Designing a minibinder against a Parcubacteria PIN family toxin

The target was a putative toxin-antitoxin system toxin component of the PIN family, from the Parcubacteria group.

Target sequence: MIKVVLDTNVFISALFWKGAPYEILKKVLEGAILNSISPQILKEIKEKLLYKFKLPPEKVREFLEIIIFNSQIVYPKKKLNVVKKDPSDNKVIECVLEAGASFVISGDKHLLEIKEYKGIKIITPNKFLSQNLARS

Starting binder sequence: MTVAEQLDNGNEEGLDRVAEAFQAFLANGKKGLEEVAKKYFDPDDPDEAEVYERVLLAIRYFFLN

Every structure and outcome here was a computed prediction, and none was measured in a laboratory.

The first candidate carried N to E at position 9, V to T at position 36 and A to L at position 58. If these edits were made, predicted binding would be weaker than for the parent, meaning the best design so far. In helix 1, binder position 9 traded a backbone hydrogen bond with target G107 for a bond to target N126. Binder L58 touched target F16 as alanine had, position 36 stayed off the interface, and binder F22 lost target F53. No single edit could be blamed, and all were dropped, as happened whenever a candidate did not beat its parent.

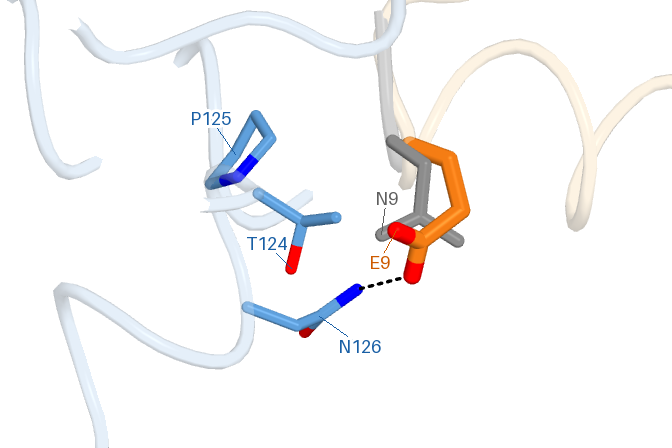
N to E at position 9 near target T124, P125 and N126, with the old side chain gray, the new one orange and target residues blue. The close-ups each come from a single predicted structure, whose polar contacts are dashed; the text counts only contacts that most of the models share.

The binder with L to A at position 7, N to Q at position 11 and E to R at position 12 was expected to bind far less avidly than the parent. It could not be placed reliably on the target. Binder L7 had rested on target W17, and binder E12 had formed salt bridges with target K48 and K52. Charge repulsion and a shortened hydrophobic side chain were both plausible causes.

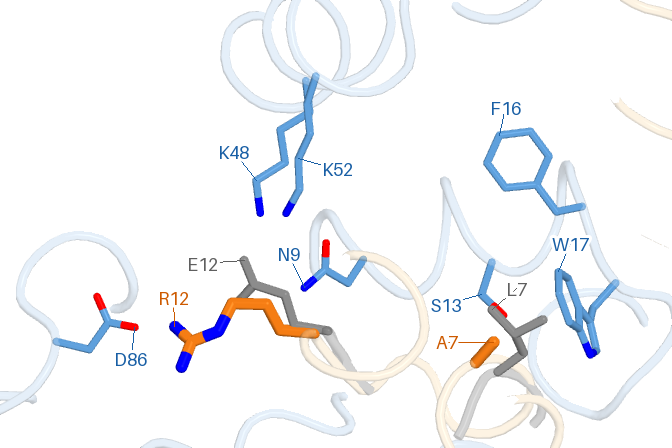
E to R at position 12 and L to A at position 7, near target W17, K48 and K52.

For V to I at position 18, L to I at position 26 and F to E at position 62, the takeaway was that predicted binding deteriorated. Both isoleucines in helix 2 kept their predecessors' partners. In helix 4, binder F62 had covered target L55, P56 and K59, whereas E62 reached only the proline. A carboxylate probably suited this largely nonpolar patch poorly, even with a lysine nearby.

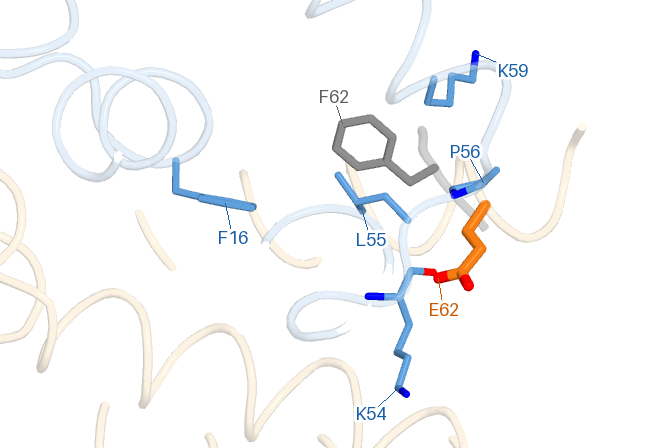
F to E at position 62, beside target L55, P56 and K59.

Should E to Q at position 12, V to F at position 51 and A to H at position 58 be adopted, the prediction was a weaker hold on the target. The binder's neutral Q12 gave up the salt bridges to target K48 and K52, and its F51 lost valine's contact with target W17. Binder H58 gained a hydrogen bond to the backbone of target F16, apparently too little to compensate.

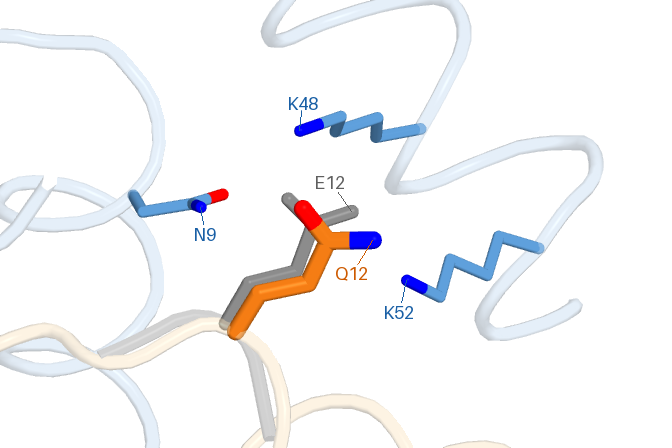
E to Q at position 12, with target N9, K48 and K52.

If N to E at position 9, Y to F at position 40 and A to L at position 58 were combined, modelled binding would improve, and this candidate became the parent. Binder E9 hydrogen bonded to target T124 and N126 in place of G107, while binder L58 lay against target F16. Binder L7 gained a backbone hydrogen bond to target S13, although binder A4 and D8 stopped packing against target W17. This candidate differed from the first only in keeping V36 and carrying F40. Neither helix 3 position steadily touched the target, so the opposite outcomes may have reflected the binder's own packing.

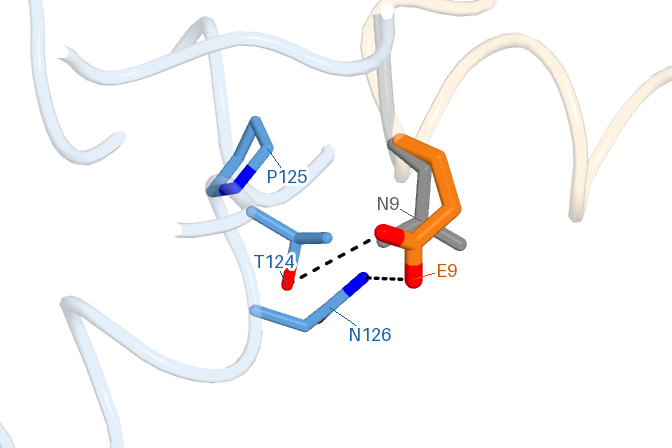
N to E at position 9, beside target T124, P125 and N126.

The binder with A to K at position 19 and F to G at position 62 was predicted to bind far less avidly than its parent. No dependable arrangement of the complex emerged. Binder A19 had fitted against target K52 and F53, where lysine could bring crowding and repulsion. Glycine removed the ring that had covered target F16, L55, P56 and K59. Either edit might have been responsible.

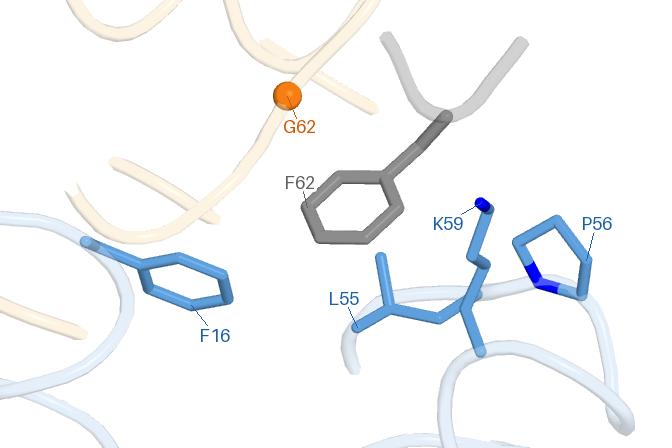
F to G at position 62, laid onto the parent's pose near target F16, L55, P56 and K59.

The takeaway for R to Q at position 54 was that predicted binding improved, and the edit was carried forward. In helix 4, binder R54 had hydrogen bonded to the backbone of target L15 and F16 and leaned on target W17, but its positive charge sat close to target K18. Glutamine kept the F16 bond and the W17 contact. Since this edit came alone, relief of repulsion was a reasonable explanation.

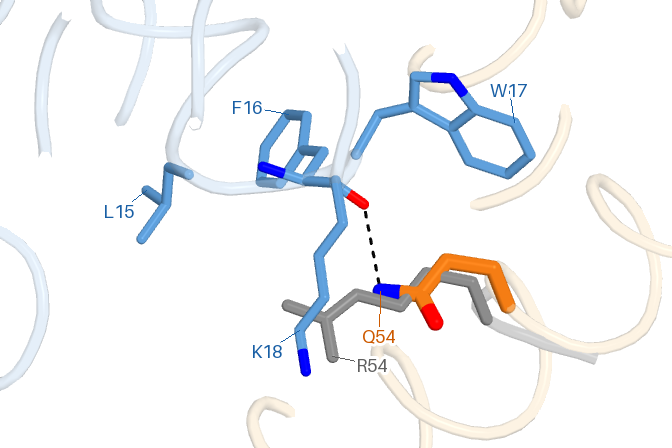
R to Q at position 54, with target L15, F16, W17 and K18.

Should E to Y at position 9, L to F at position 15 and F to L at position 62 be adopted, a far weaker hold was expected. Binder Y9 lay against target G107, L112 and T124 without glutamate's hydrogen bonds. In helix 2, binder F15 exchanged target S13 and F16 for K48 and K52, while binder L62 retained only target L55 and K59. With several regions disturbed together, the loss could not be assigned to one.

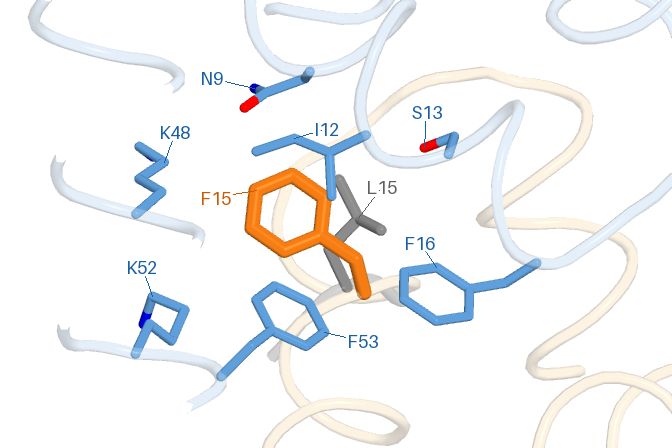
L to F at position 15, among target N9, I12, S13, F16, K48, K52 and F53.

If E to N at position 9 and V to I at position 51 were made, predicted binding would be severely compromised. Binder I51 still met target W17, but the restored asparagine only grazed the surface where glutamate had hydrogen bonded to target G107, T124 and N126. This suggested that glutamate's reach or charge mattered, although the bulkier isoleucine may also have shifted the fit.

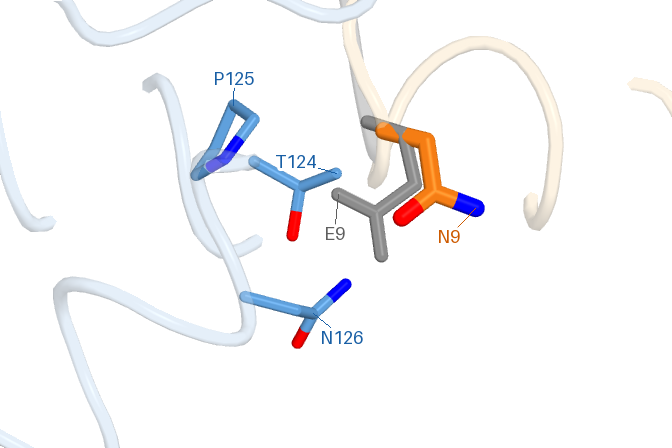
E to N at position 9, near target T124, P125 and N126.

The binder with L to F at position 7 was expected to bind far less avidly than the parent. Like leucine, binder F7 touched target W17 and bonded through its backbone to target S13, but neighboring binder D8 lost its backbone hydrogen bond to target N126. The rigid ring may have displaced helix 1, though the contacts did not fully explain so large a loss.

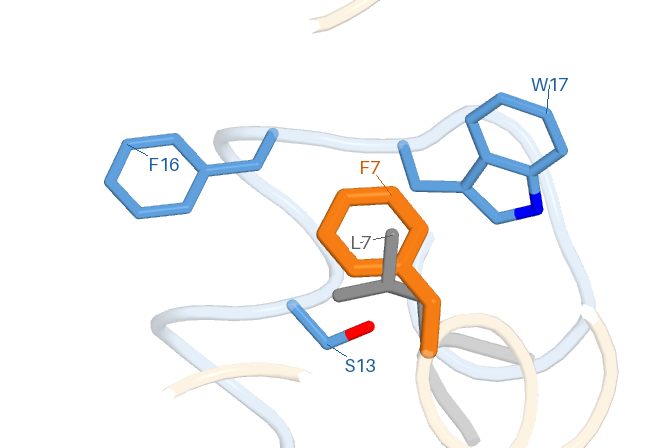
L to F at position 7, beside target S13, F16 and W17.

For E to A at position 9 and Q to N at position 54, the upshot was that computed binding deteriorated. Alanine, with no polar side chain, made none of glutamate's hydrogen bonds around target N126. Binder N54 still bonded to the backbone of target F16 but no longer met target W17. Both side chains were probably too short for their sites.

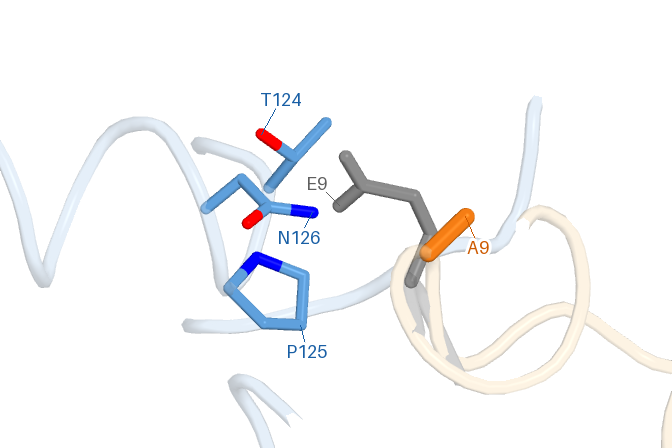
E to A at position 9, with target T124, P125 and N126.

Should L to F at position 15, D to E at position 47 and Y to H at position 61 be adopted, the modelled hold would be far weaker. Binder F15 kept leucine's partners, and loop position 47 lost only a glancing contact with target W17. Binder H61 lost tyrosine's hydrogen bond and packing with target K59. That was the clearest change, but both candidates carrying F15 had fared very poorly, so its bulk was also suspect.

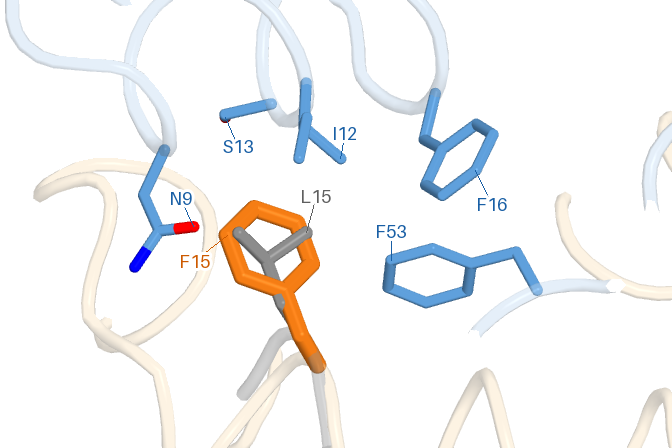
L to F at position 15, among target N9, I12, S13, F16 and F53.

If D to L at position 8 were made, predicted binding would be compromised. From helix 1, binder D8 had hydrogen bonded to target N126 and the backbone of target A20, linking two parts of the target distant in sequence. Leucine merely brushed target W17 and P21. This lone edit suggested that the site needed a hydrogen bond acceptor more than extra hydrophobic surface.

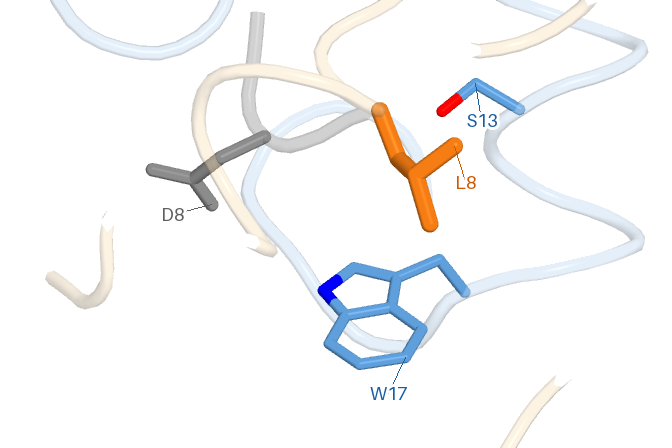
D to L at position 8 near target S13 and W17, with the parent laid onto the new pose.

The binder with E to D at position 50 was predicted to bind about as avidly as the parent, which was retained. In helix 4, binder E50 had rested against target W17, and the shorter aspartate scarcely reached it. That particular contact apparently contributed little.

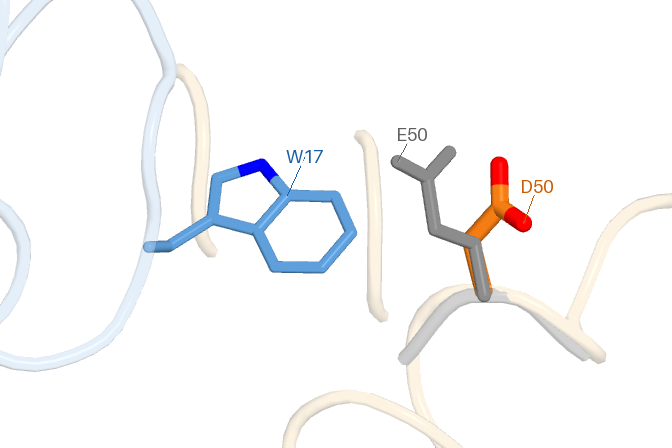
E to D at position 50, beside target W17.

The takeaway for D to N at position 8 and G to Y at position 10 was that modelled binding deteriorated. Binder N8 hydrogen bonded to target W17 instead of A20 and N126. In the adjoining loop, binder Y10 reached target V10, but binder V18 lost target F16 and F53. The new contacts seemed a poor exchange for the old.

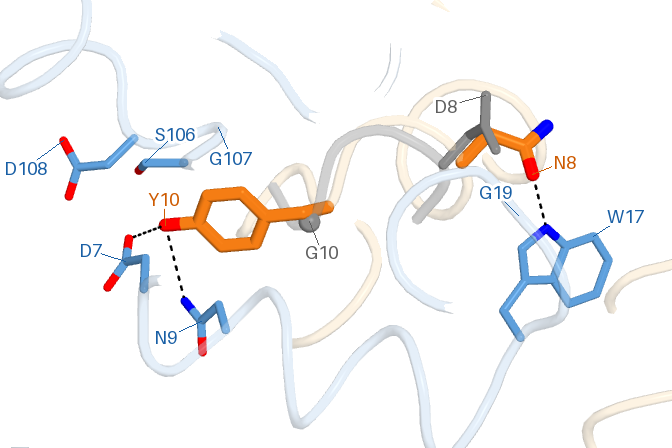
D to N at position 8 and G to Y at position 10, near target N9, W17, G19 and G107.

Should E to H at position 9 and G to L at position 10 be adopted, a much looser grip was predicted. Where glycine had made only light contact, binder L10 nestled against target N9, V10, P21, S106, G107 and P125. However, binder H9 lost glutamate's hydrogen bonds, and binder D8 lost its backbone bond to target N126. Added packing apparently could not replace this polar network.

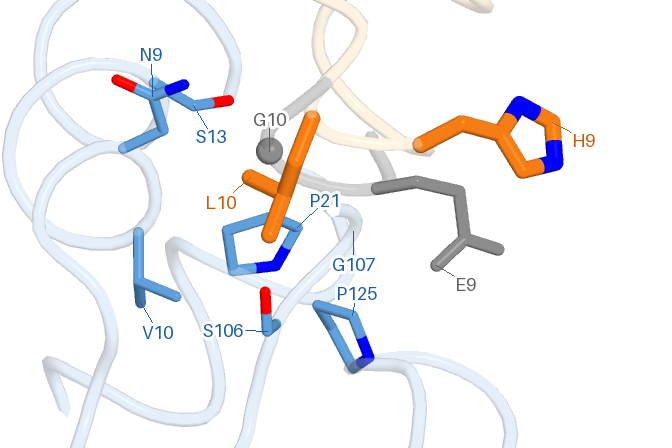
G to L at position 10 and E to H at position 9, among target V10, P21, G107 and P125.

If F to D at position 22 and V to W at position 51 were made, computed binding would suffer greatly. The binder's placement became uncertain. In helix 2, binder F22 had sat among target F16, F53 and L55, a hydrophobic setting where burying aspartate would probably be costly. Tryptophan may also have been too large where binder V51 had met target W17.

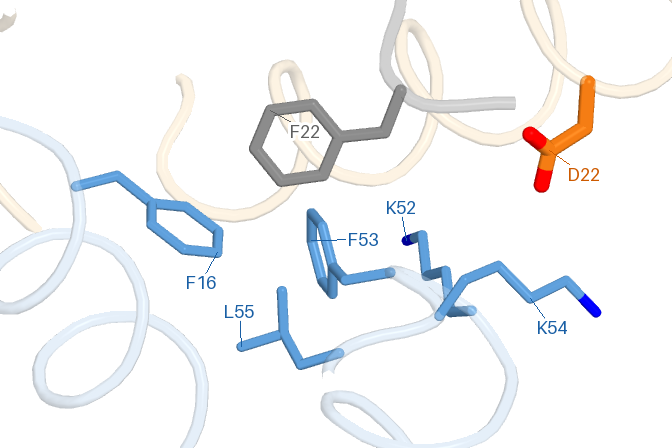
F to D at position 22, laid onto the parent's pose near target F16, F53 and L55.

The binder with E to S at position 50 and F to H at position 62 was expected to bind less avidly than the parent. Binder S50 hardly reached target W17, and binder H62 kept target L55 and K59 but lost target L15, F16 and P56. Because shortening position 50 had been tolerated earlier, the smaller, more polar ring at position 62 was the likelier cause.

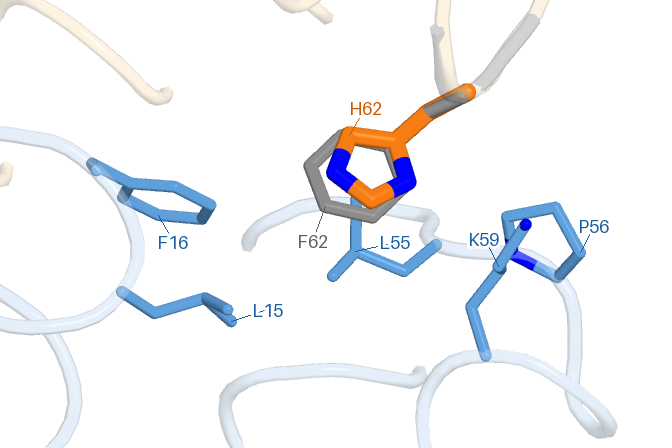
F to H at position 62, with target L15, F16, L55, P56 and K59.

For G to D at position 32 and L to V at position 56, the upshot was that predicted binding improved, and both edits were kept. Neither the loop position 32 nor position 56 in helix 4 made lasting contact with the target, before or after. Some packing elsewhere even disappeared, including binder L15 against target F53. The contacts did not explain the gain.

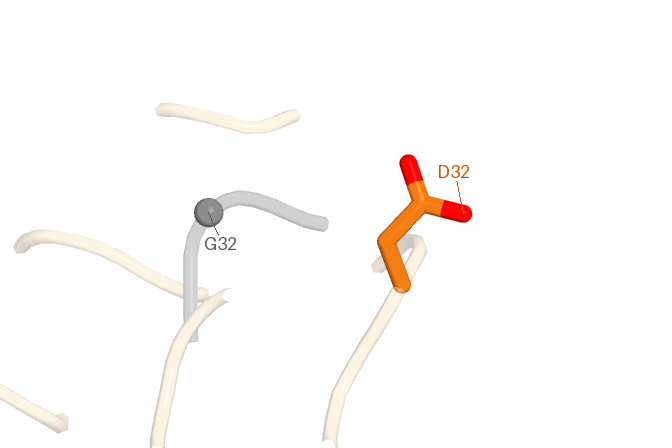
G to D at position 32, with the parent laid onto the new pose and no target residue close enough to draw.

That candidate was the best overall and was predicted to bind far better than the starting design, with a confidently modelled interface. It differed from the start by carrying E9, D32, F40, Q54, V56 and L58.

Final binder sequence: MTVAEQLDEGNEEGLDRVAEAFQAFLANGKKDLEEVAKKFFDPDDPDEAEVYEQVVLLIRYFFLN

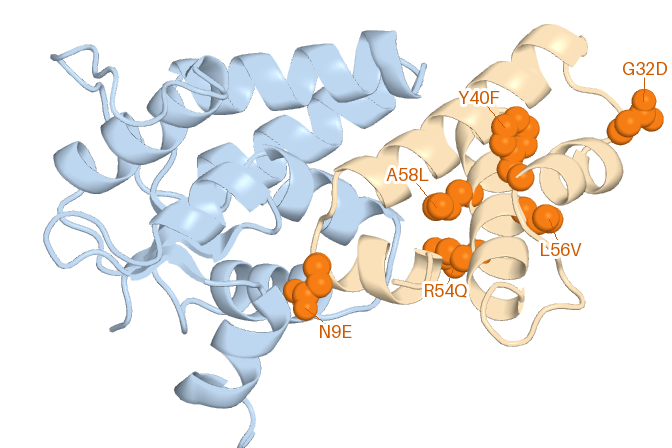
The whole final complex, with the target pale blue, the binder pale orange and side chains that differ from the start as orange spheres.

The predictions favored a closely fitted hydrophobic face. Phenylalanines at binder positions 22 and 62 covered the patch around target F16, F53, L55 and P56. Aliphatic side chains suited binder positions 7 and 51 against target W17, and position 15 against target I12. Around this face, the favored designs carried D8 and E9 to hydrogen bond near target N126, an acidic E12 opposite target K52, a neutral Q54 beside the backbone of target F16, and Y61 against target K59.

The predictions argued against phenylalanine at binder position 7, leucine at position 8 and arginine at position 54, each on the evidence of a single edit. Less certainly, because the edits came in groups, they disfavored replacing binder E9, removing or reversing the charge at position 12, adding bulk at positions 10, 15, 19 or 51, and putting smaller or polar side chains at positions 22 and 62.